Mutating a nanobody against the divalent-cation tolerance protein CutA

The target is CutA from Alphaproteobacteria: MSDIAIVHATFASSEEAETIGRRMVEERIAACVNLLGPCTSIYRWQGKVETATEHRALFKTTPQLARELADQIAALHGYDLPVIEIWPAAAGDAVAGWIDDSTR

The starting nanobody, numbered sequentially rather than by an antibody scheme: QWQLVESGGGLVQAGGSLRLSCTASGFTDDTFLMGWYRQTAGNEREWVAFIFSSGRILYADSVKGRFTISRDNAKNTVYLQMNSLKPEDTAVYYCAALESDEYYKRHWGQGTPVTVSS

In silico complex, binder last:
């Protein structure tokens, strides 16, 4: 098992998630992105509990690139306060090697 | 208080070049991004080019290969070299900056107009 990083982000539309996801893979700052499709978000905003449809993506990268990946997603994101999270994780050595090779 | 000052805009013929400058003052040392947006009449601002504190650079597909962003950290200045200009590049160009402590809040300049004529 070797260390990797997952960056999780939520988007207003599937088009945004795909566009940003594809760009991060093309720039070699993510090895891959999983577009998870729509989710229902329930949250409190300005004193009211609201419901919205959002779109999630999981980006896989190295621990060393995780912060830069999060920063680039934030820069391209359409929200004023995008929720972007870094999840430390582990993968089999072959998978971690592929992630490392894909982000060079 | 942040201040961003753009310069270098103007009128240019299609196929020509311009170099935009943006100098930041009143900032903290934790700027993670400086870059350029542009806005045409009746549309929202669109990103053009970003340079991150890491040195990594992003270009919008419509300008890749024609525009070059660079940074002079000693002067706290970012540049946009715009070559092979097209009439579609006509816009008001805005400098933007983001700080690490206010991770997703953009600070904007006043804008510099660029007009590319046929």
């Amino acid at each position: 098992m070797s260390d990797i990083a997952i960056v999780h982000a939520t988007f207003a539309s599937s088009e945004e998630a795909e566009t940003i996801g594809r760009r991060m893979v093309e720039e070699r700052i993510a090895a891959c992105v999983n577009l998870l499709g729509p989710c229902t978000s329930i949250y409190r905003w300005q004193g009211k509990v609201e419901t919205a449809t959002e779109h999630r993506a999981l980006f896989k990268t190295t621990p060393q690139l995780a912060r830069e990946l999060a920063d680039q997603i934030a820069a391209l994101h359409g929200y004023d306060l995008p929720v972007i999270e870094i999840w430390p994780a582990a993968a089999g050595d072959a998978v971690a090697g592929w992630i490392d090779d894909s982000t060079r | 208080q942040w201040q961003l000052v753009e310069s270098g805009g103007g009128l240019v013929q299609a196929g020509g070049s311009l170099r935009l400058s943006c100098t930041a003052s009143g900032f903290t040392d934790d700027t993670f991004l400086m870059g350029w947006y542009r806005q045409t009449a009746g549309n929202e601002r669109e990103w053009v080019a970003f340079i991150f504190s890491s040195g990594r650079i992003l270009y919008a597909d419509s300008v890749k290969g024609r525009f070059t962003i660079s940074r002079d950290n000693a002067k706290n200045t970012v540049y946009l070299q715009m070559n092979s200009l097209k009439p579609e590049d006509t816009a008001v160009y805005y400098c933007a900056a983001l700080e690490s402590d206010e991770y997703y809040k953009r600070h904007w300049g006043q804008g510099t107009p660029v007009t590319v004529s046929s």

Every structure and verdict here comes from a computed prediction of the interface, and no affinity has been measured.

Round 1. With the starting nanobody as the reference, what does Phe32Met + Ser100Ile do?

Result: The modelled interface is about as good as before, so the reference stays. In CDR1, Met32 gives up the phenylalanine's packing against target Asp71, while binder Leu33 and Phe52 take up contact there, which may compensate. In CDR3, position 100 merely trades a glancing contact with target Arg67 for one with Asp71.

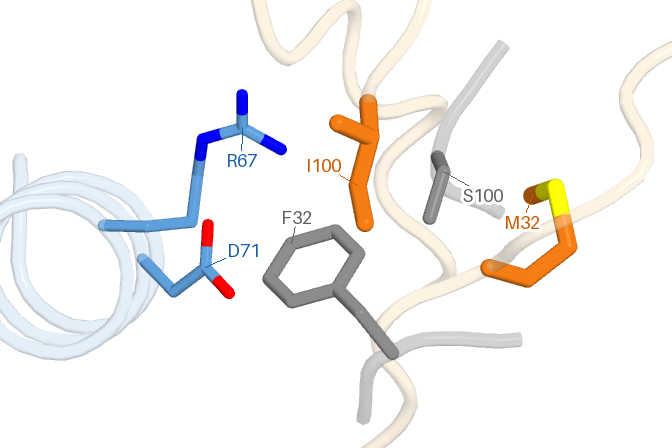
Ser100Ile and Phe32Met near target Arg67 and Asp71, with old side chains gray, new ones orange and target residues blue. Here and below, any dashes link polar atoms that lie close in one sampled model; the text follows the consensus of the predictions, so the two can differ.

Round 2. How does the CDR3 mutation Arg106Met fare?

Result: This variant is expected to be a much weaker binder. Arg106 donates hydrogen bonds to the backbone of target Ala74 and Ala75. Methionine rests against Ala75 but has no donor in its side chain, suggesting that this site needs polar bonding more than hydrophobic contact.

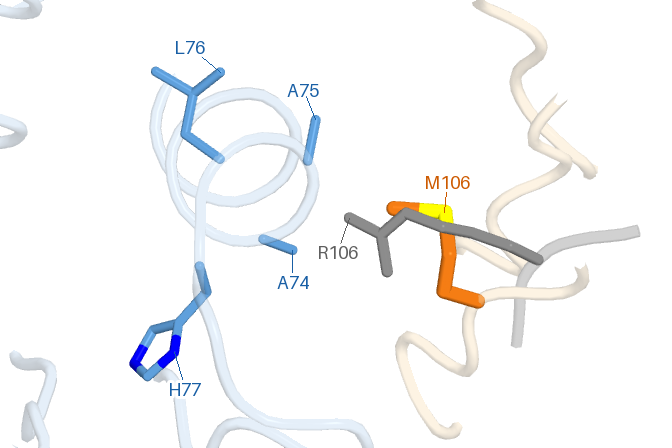
Arg106Met beside target Ala74, Ala75, Leu76 and His77.

Round 3. What follows from Arg56Asn + Arg106Trp?

Result: The modelled interface deteriorates sharply. In the reference, Arg56 of CDR2 lies against target Glu68 and Arg106 bonds to the target backbone. The variant cannot be placed reliably, so its contacts are unknown and neither mutation can be singled out.

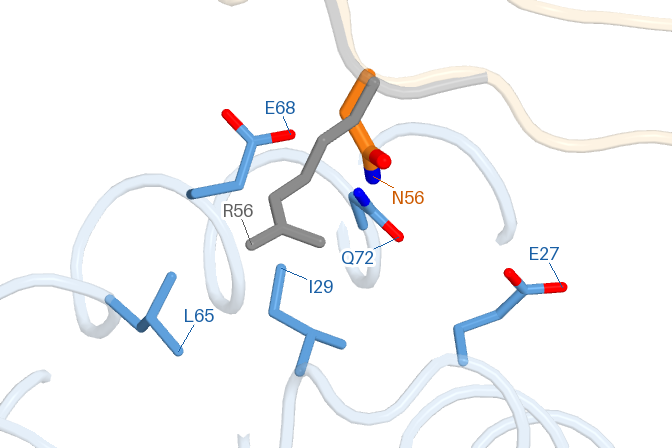
Arg56Asn, laid onto the earlier design's pose, near target Glu27, Ile29 and Glu68.

Round 4. What is the effect of Leu58Asn, in CDR2?

Result: A weaker binder is expected. Leu58 fits against target Glu27, Gln72 and Leu76, whereas asparagine hydrogen-bonds to target Arg23 and Gln72. The two side chains are similar in size, so the likely lesson is that these polar bonds do not repay the lost nonpolar packing.

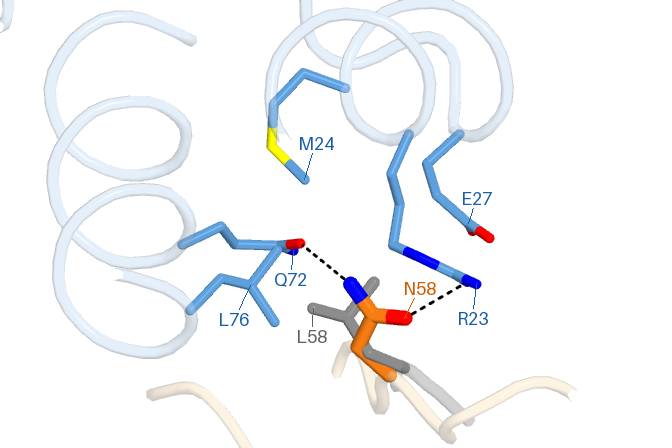
Leu58Asn among target Arg23, Glu27, Gln72 and Leu76.

Round 5. What about Leu58Thr?

Result: The modelled interface deteriorates greatly, and no dependable binding arrangement emerges. Threonine is shorter and more polar than leucine, and plausibly cannot fill the space between target Glu27, Gln72 and Leu76.

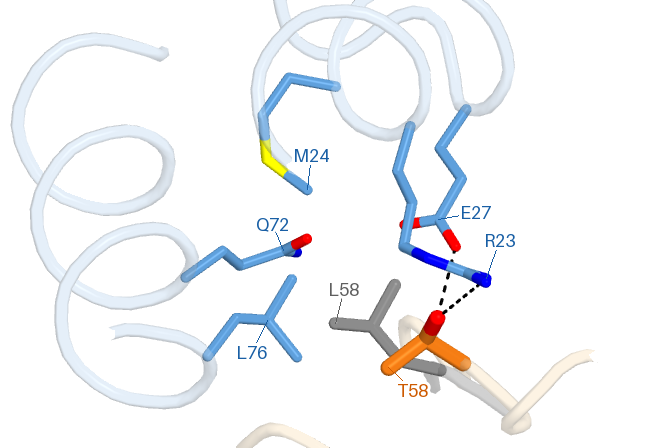
Leu58Thr with target Glu27, Gln72 and Leu76.

Round 6. How does Thr31Asn + Arg106Lys compare with the reference?

Result: The modelled interface improves, and both mutations enter the reference. Where arginine bonds to target Ala74 and Ala75, Lys106 bonds to the backbone of target Ala74, His77 and Tyr79, and its main chain pairs with that of target Asp80. An ammonium group suits the carbonyl oxygens exposed where a helix ends. Position 31 in CDR1 has no lasting contact before or after, so lysine is the likelier cause, though it is not tested alone.

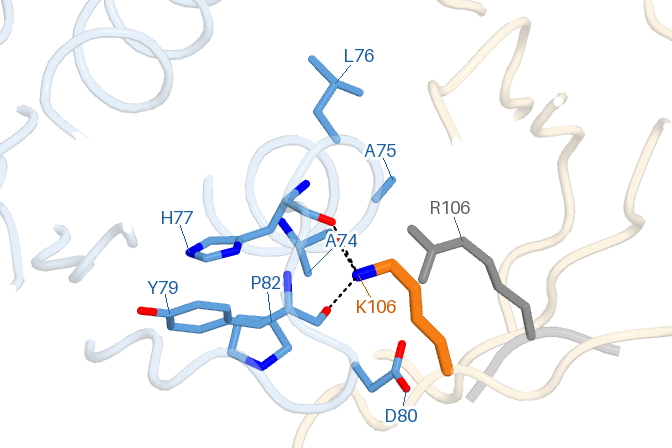
Arg106Lys beside target Ala74, His77, Tyr79 and Asp80.

Round 7. What happens with Leu58His + Tyr103Leu?

Result: The pair is expected to give a far weaker binder. His58 lies against target Arg23 and Glu27 and hydrogen-bonds to Gln72, but loses leucine's contact with Leu76. Position 103 in CDR3 only grazes target Leu81 and Pro82 either way, though neighbouring binder Tyr104 loses its bond to the backbone of target Asp71. Either mutation could contribute.

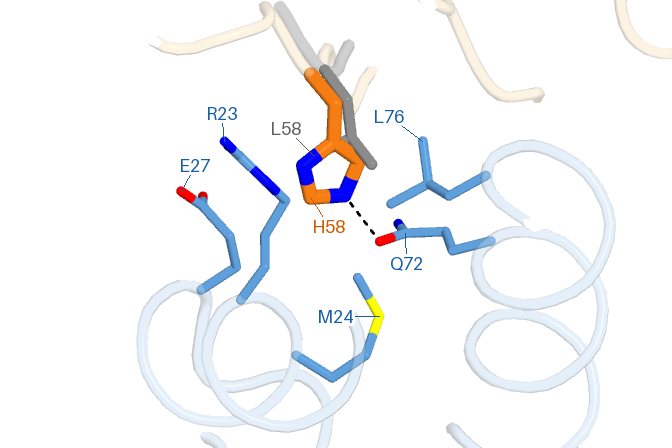
Leu58His among target Arg23, Glu27, Gln72 and Leu76.

Round 8. What does Leu98Ile, in CDR3, do?

Result: This design is expected to be a stronger binder and becomes the reference. Both isomers touch target Ala75, and the gains appear elsewhere: binder Ser100 makes a backbone hydrogen bond to target Arg67, and binder Lys105 meets target Leu81. Isoleucine branches closer to the main chain, which may favor a better-fitting loop shape.

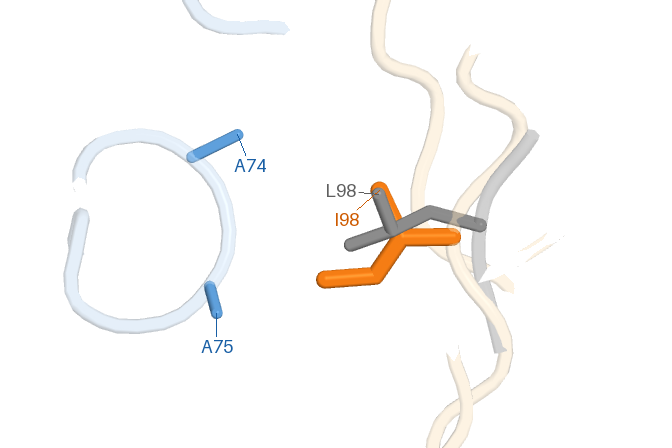
Leu98Ile next to target Ala74 and Ala75.

Round 9. How does Leu58Ser + Lys106Met fare?

Result: The modelled interface deteriorates severely, leaving no trustworthy placement to inspect. The pair removes both the leucine that meets target Leu76 and the ammonium group that bonds to the target backbone. Rounds 2, 4 and 5 suggest that both losses matter.

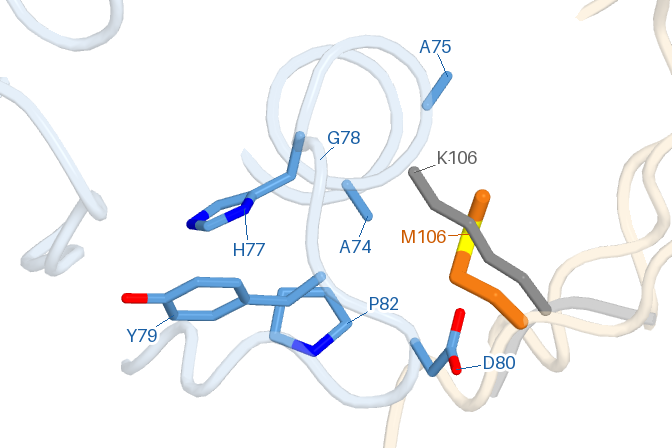
Lys106Met near target Ala74, His77, Tyr79 and Asp80.

Round 10. What comes of Phe52Thr + Leu58Ser, both in CDR2?

Result: A much weaker binder is expected. Phe52 covers target Asp71, Gln72 and Ala75, while Thr52 touches Glu68 and Gln72 and hydrogen-bonds to Glu68. Ser58 replaces leucine's packing with a bond to target Arg23. Binder Tyr104 also loses its bonds to target Asp71 and its contact with Pro82. Small polar groups seem to be poor substitutes for hydrophobic bulk along this helix.

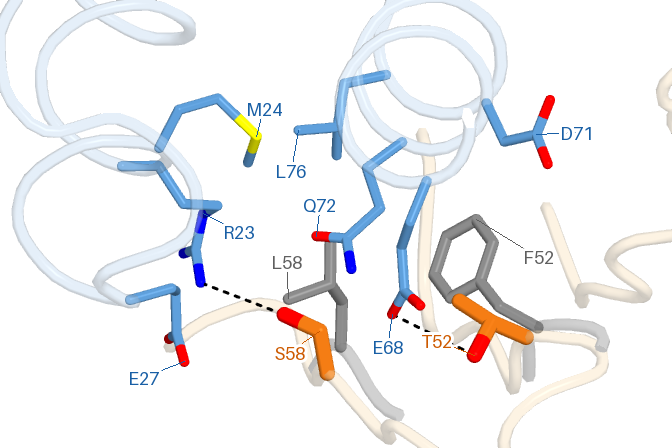
Phe52Thr and Leu58Ser with target Arg23, Glu68, Asp71, Gln72 and Leu76.

Round 11. What is the effect of Leu33Ser + Ser100Arg?

Result: The modelled interface deteriorates. Arg100 keeps the backbone bond to target Arg67, lies against Arg67 and Asp71, and forms a salt bridge with Asp71, though its charge sits near the equally positive Arg67. In CDR1, Ser33 loses leucine's contact with target Asp71. That loss or the repulsion may outweigh the salt bridge.

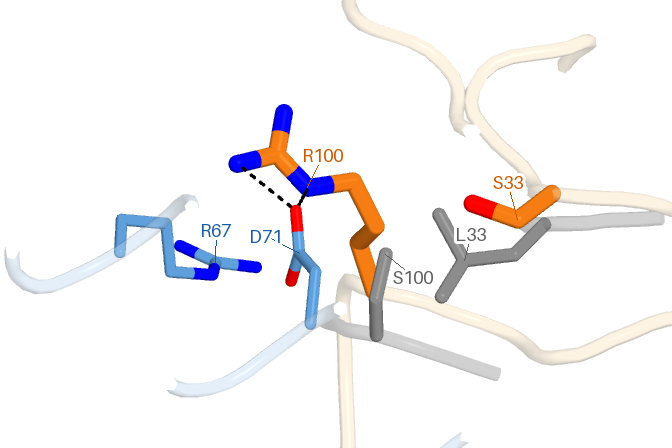
Ser100Arg and Leu33Ser beside target Arg67 and Asp71.

Round 12. What happens with Phe52His?

Result: The variant is expected to be a far weaker binder. Histidine touches target Glu68 and Asp71 and hydrogen-bonds to Asp71, but abandons Gln72 and Ala75. Binder Leu58 also loses target Leu76, and binder Ser100 and Tyr104 lose hydrogen bonds. Despite a new salt bridge from binder Asp101 to target Arg67, the larger nonpolar ring appears to seat the whole interface better.

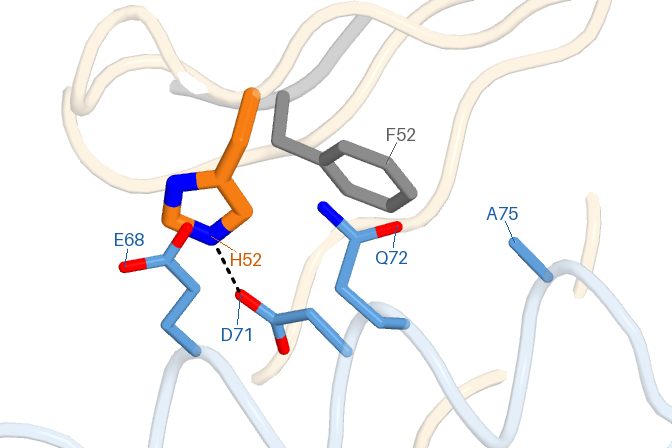
Phe52His against target Glu68, Asp71, Gln72 and Ala75.

Round 13. How does Phe50Glu + Ser54His, in CDR2, turn out?

Result: The modelled interface deteriorates greatly, and the nanobody's position becomes uncertain. In the reference, Phe50 covers target Ala75 and Ser54 hydrogen-bonds to target Glu68. Burying a carboxylate against alanine is probably costly, but the bulkier His54 may share the responsibility.

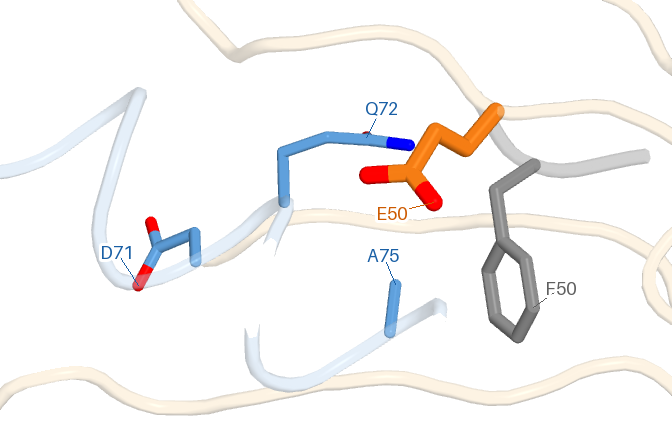
Phe50Glu near target Asp71, Gln72 and Ala75.

Round 14. What does Ser54Asn do on its own?

Result: It is expected to make a weaker binder. Serine and asparagine both hydrogen-bond to target Glu68, so the contacts do not explain the difference.

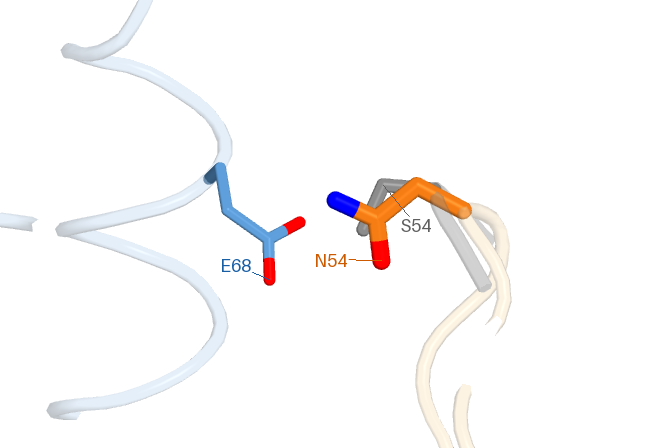
Ser54Asn beside target Glu68.

Round 15. What follows from Ser53Pro + Ile98Val?

Result: The modelled interface deteriorates. Pro53 loses serine's faint contact with target Asp71, and Val98 only brushes target Ala74 where isoleucine sits against Ala75. Valine may be too short, or proline may constrain CDR2 unfavorably.

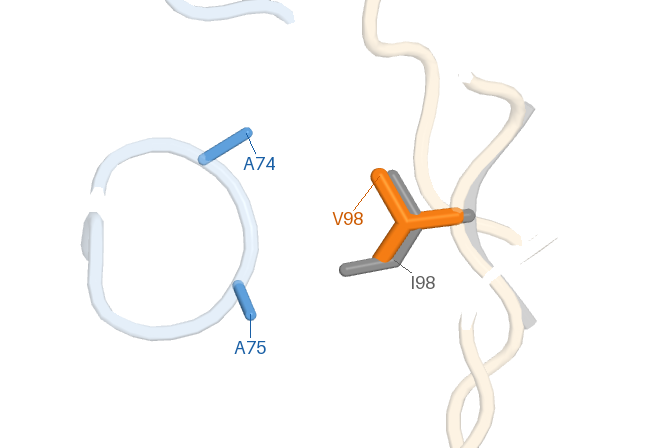
Ile98Val next to target Ala74 and Ala75.

Round 16. How does Ser100Trp compare with the reference?

Result: A weaker binder is expected. Tryptophan leans on target Arg67, but the backbone hydrogen bond to that residue disappears. The large ring may shift the loop enough to cost more than its packing adds.

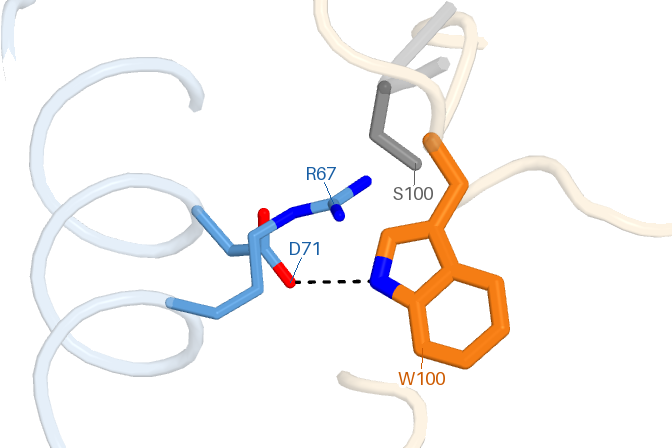
Ser100Trp with target Arg67 and Asp71.

Round 17. What comes of Ser54Asn + Tyr104Phe?

Result: The modelled interface deteriorates sharply. Asn54 still bonds to target Glu68. In CDR3, Phe104 keeps the ring's contacts with target Ala70, Asp71, Ala74, Pro82 and Ile84, but loses the hydrogen bonds to Asp71 and its backbone. Since Ser54Asn alone costs less in round 14, the missing hydroxyl probably accounts for the further decline.

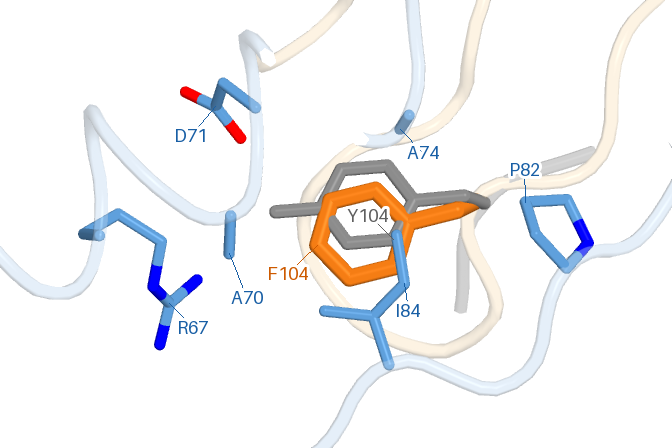
Tyr104Phe among target Ala70, Asp71, Ala74, Pro82 and Ile84.

Round 18. What is the effect of Leu33Ser + Lys106Arg?

Result: This pair is expected to give a much weaker binder. Ser33 again lets go of target Asp71. Arg106 bonds to the backbone of target His77 and Tyr79 but lacks lysine's links to Ala74 and Asp80. Binder Tyr104 also loses its bonds to target Asp71 and its contact with Pro82. These losses cannot be assigned to one mutation.

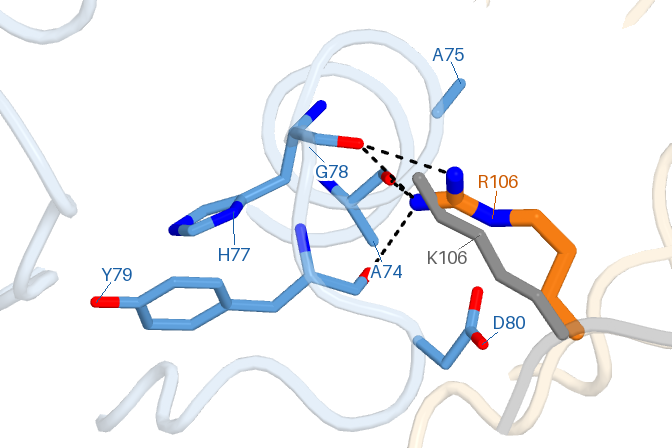
Lys106Arg near target Ala74, His77, Tyr79 and Asp80.

Round 19. What happens with Ser100Arg + Lys106Arg?

Result: The modelled interface improves, and this variant becomes the reference. Arg100 keeps the backbone bond to target Arg67 and, despite their like charges, adds packing there and a salt bridge to target Asp71. Arg106 bonds to the backbone of target His77, Gly78 and Tyr79, giving up Ala74, and adds a salt bridge to the existing contacts with target Asp80. Binder Trp108 also settles against that aspartate. Each arginine has fared poorly alongside Leu33Ser, which points to Ser33 as the liability, although the arginines may also depend on each other.

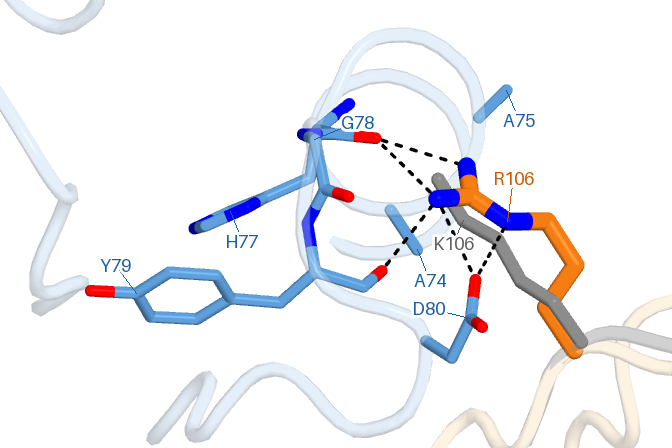
Lys106Arg beside target His77, Gly78, Tyr79 and Asp80.

The round 19 design is the best overall and is expected to be a much stronger binder than the start, with a confidently predicted interface. It carries Thr31Asn + Leu98Ile + Ser100Arg, and position 106 has returned to its original arginine.

Its sequence is: QWQLVESGGGLVQAGGSLRLSCTASGFTDDNFLMGWYRQTAGNEREWVAFIFSSGRILYADSVKGRFTISRDNAKNTVYLQMNSLKPEDTAVYYCAAIERDEYYKRHWGQGTPVTVSS

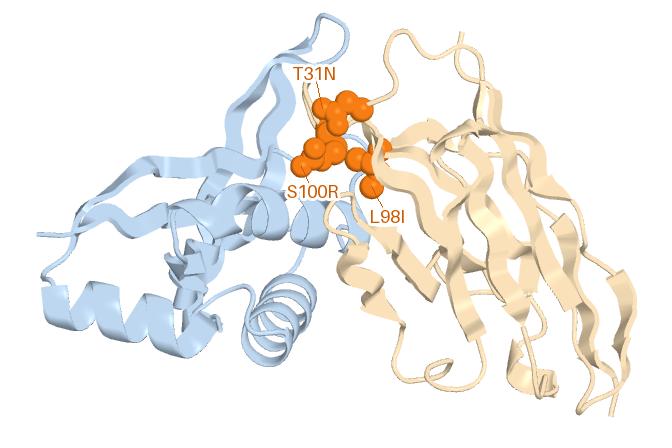
The final complex, with the target pale blue, the binder pale orange and the side chains that differ from the start as orange spheres.

The predictions favor a binder that lays hydrophobic side chains along the target helix from Asp71 to Leu76. Phe52 and Leu58 have the clearest support, and isoleucine is preferred to leucine at binder position 98. Leu33 and Phe50 appear to help too, though they are changed only in pairs. In the nanobody framework, Trp47 covers target Arg23 and Leu76, Asp61 pairs with target Arg23, and Tyr37 bonds to the backbone of target Ala75, but none is tested by mutation.

Around that core, the models favor well-placed hydrogen-bond donors. Binder position 106 calls for lysine or arginine to meet the target backbone where the helix gives way to a loop, with arginine also able to pair with target Asp80. Position 104 is best left as tyrosine, its hydroxyl directed at target Asp71, and position 54 as a small serine facing target Glu68. At position 100, the favored residue preserves the backbone bond to target Arg67, and arginine adds a salt bridge to target Asp71, faring well in the company of binder Leu33 and Arg106.

The predictions argue against polar replacements at binder positions 52 and 58, an uncharged side chain at 106, tryptophan at 100 and probably serine at 33. On this surface, a new hydrogen bond repeatedly fails to make up for lost hydrophobic packing.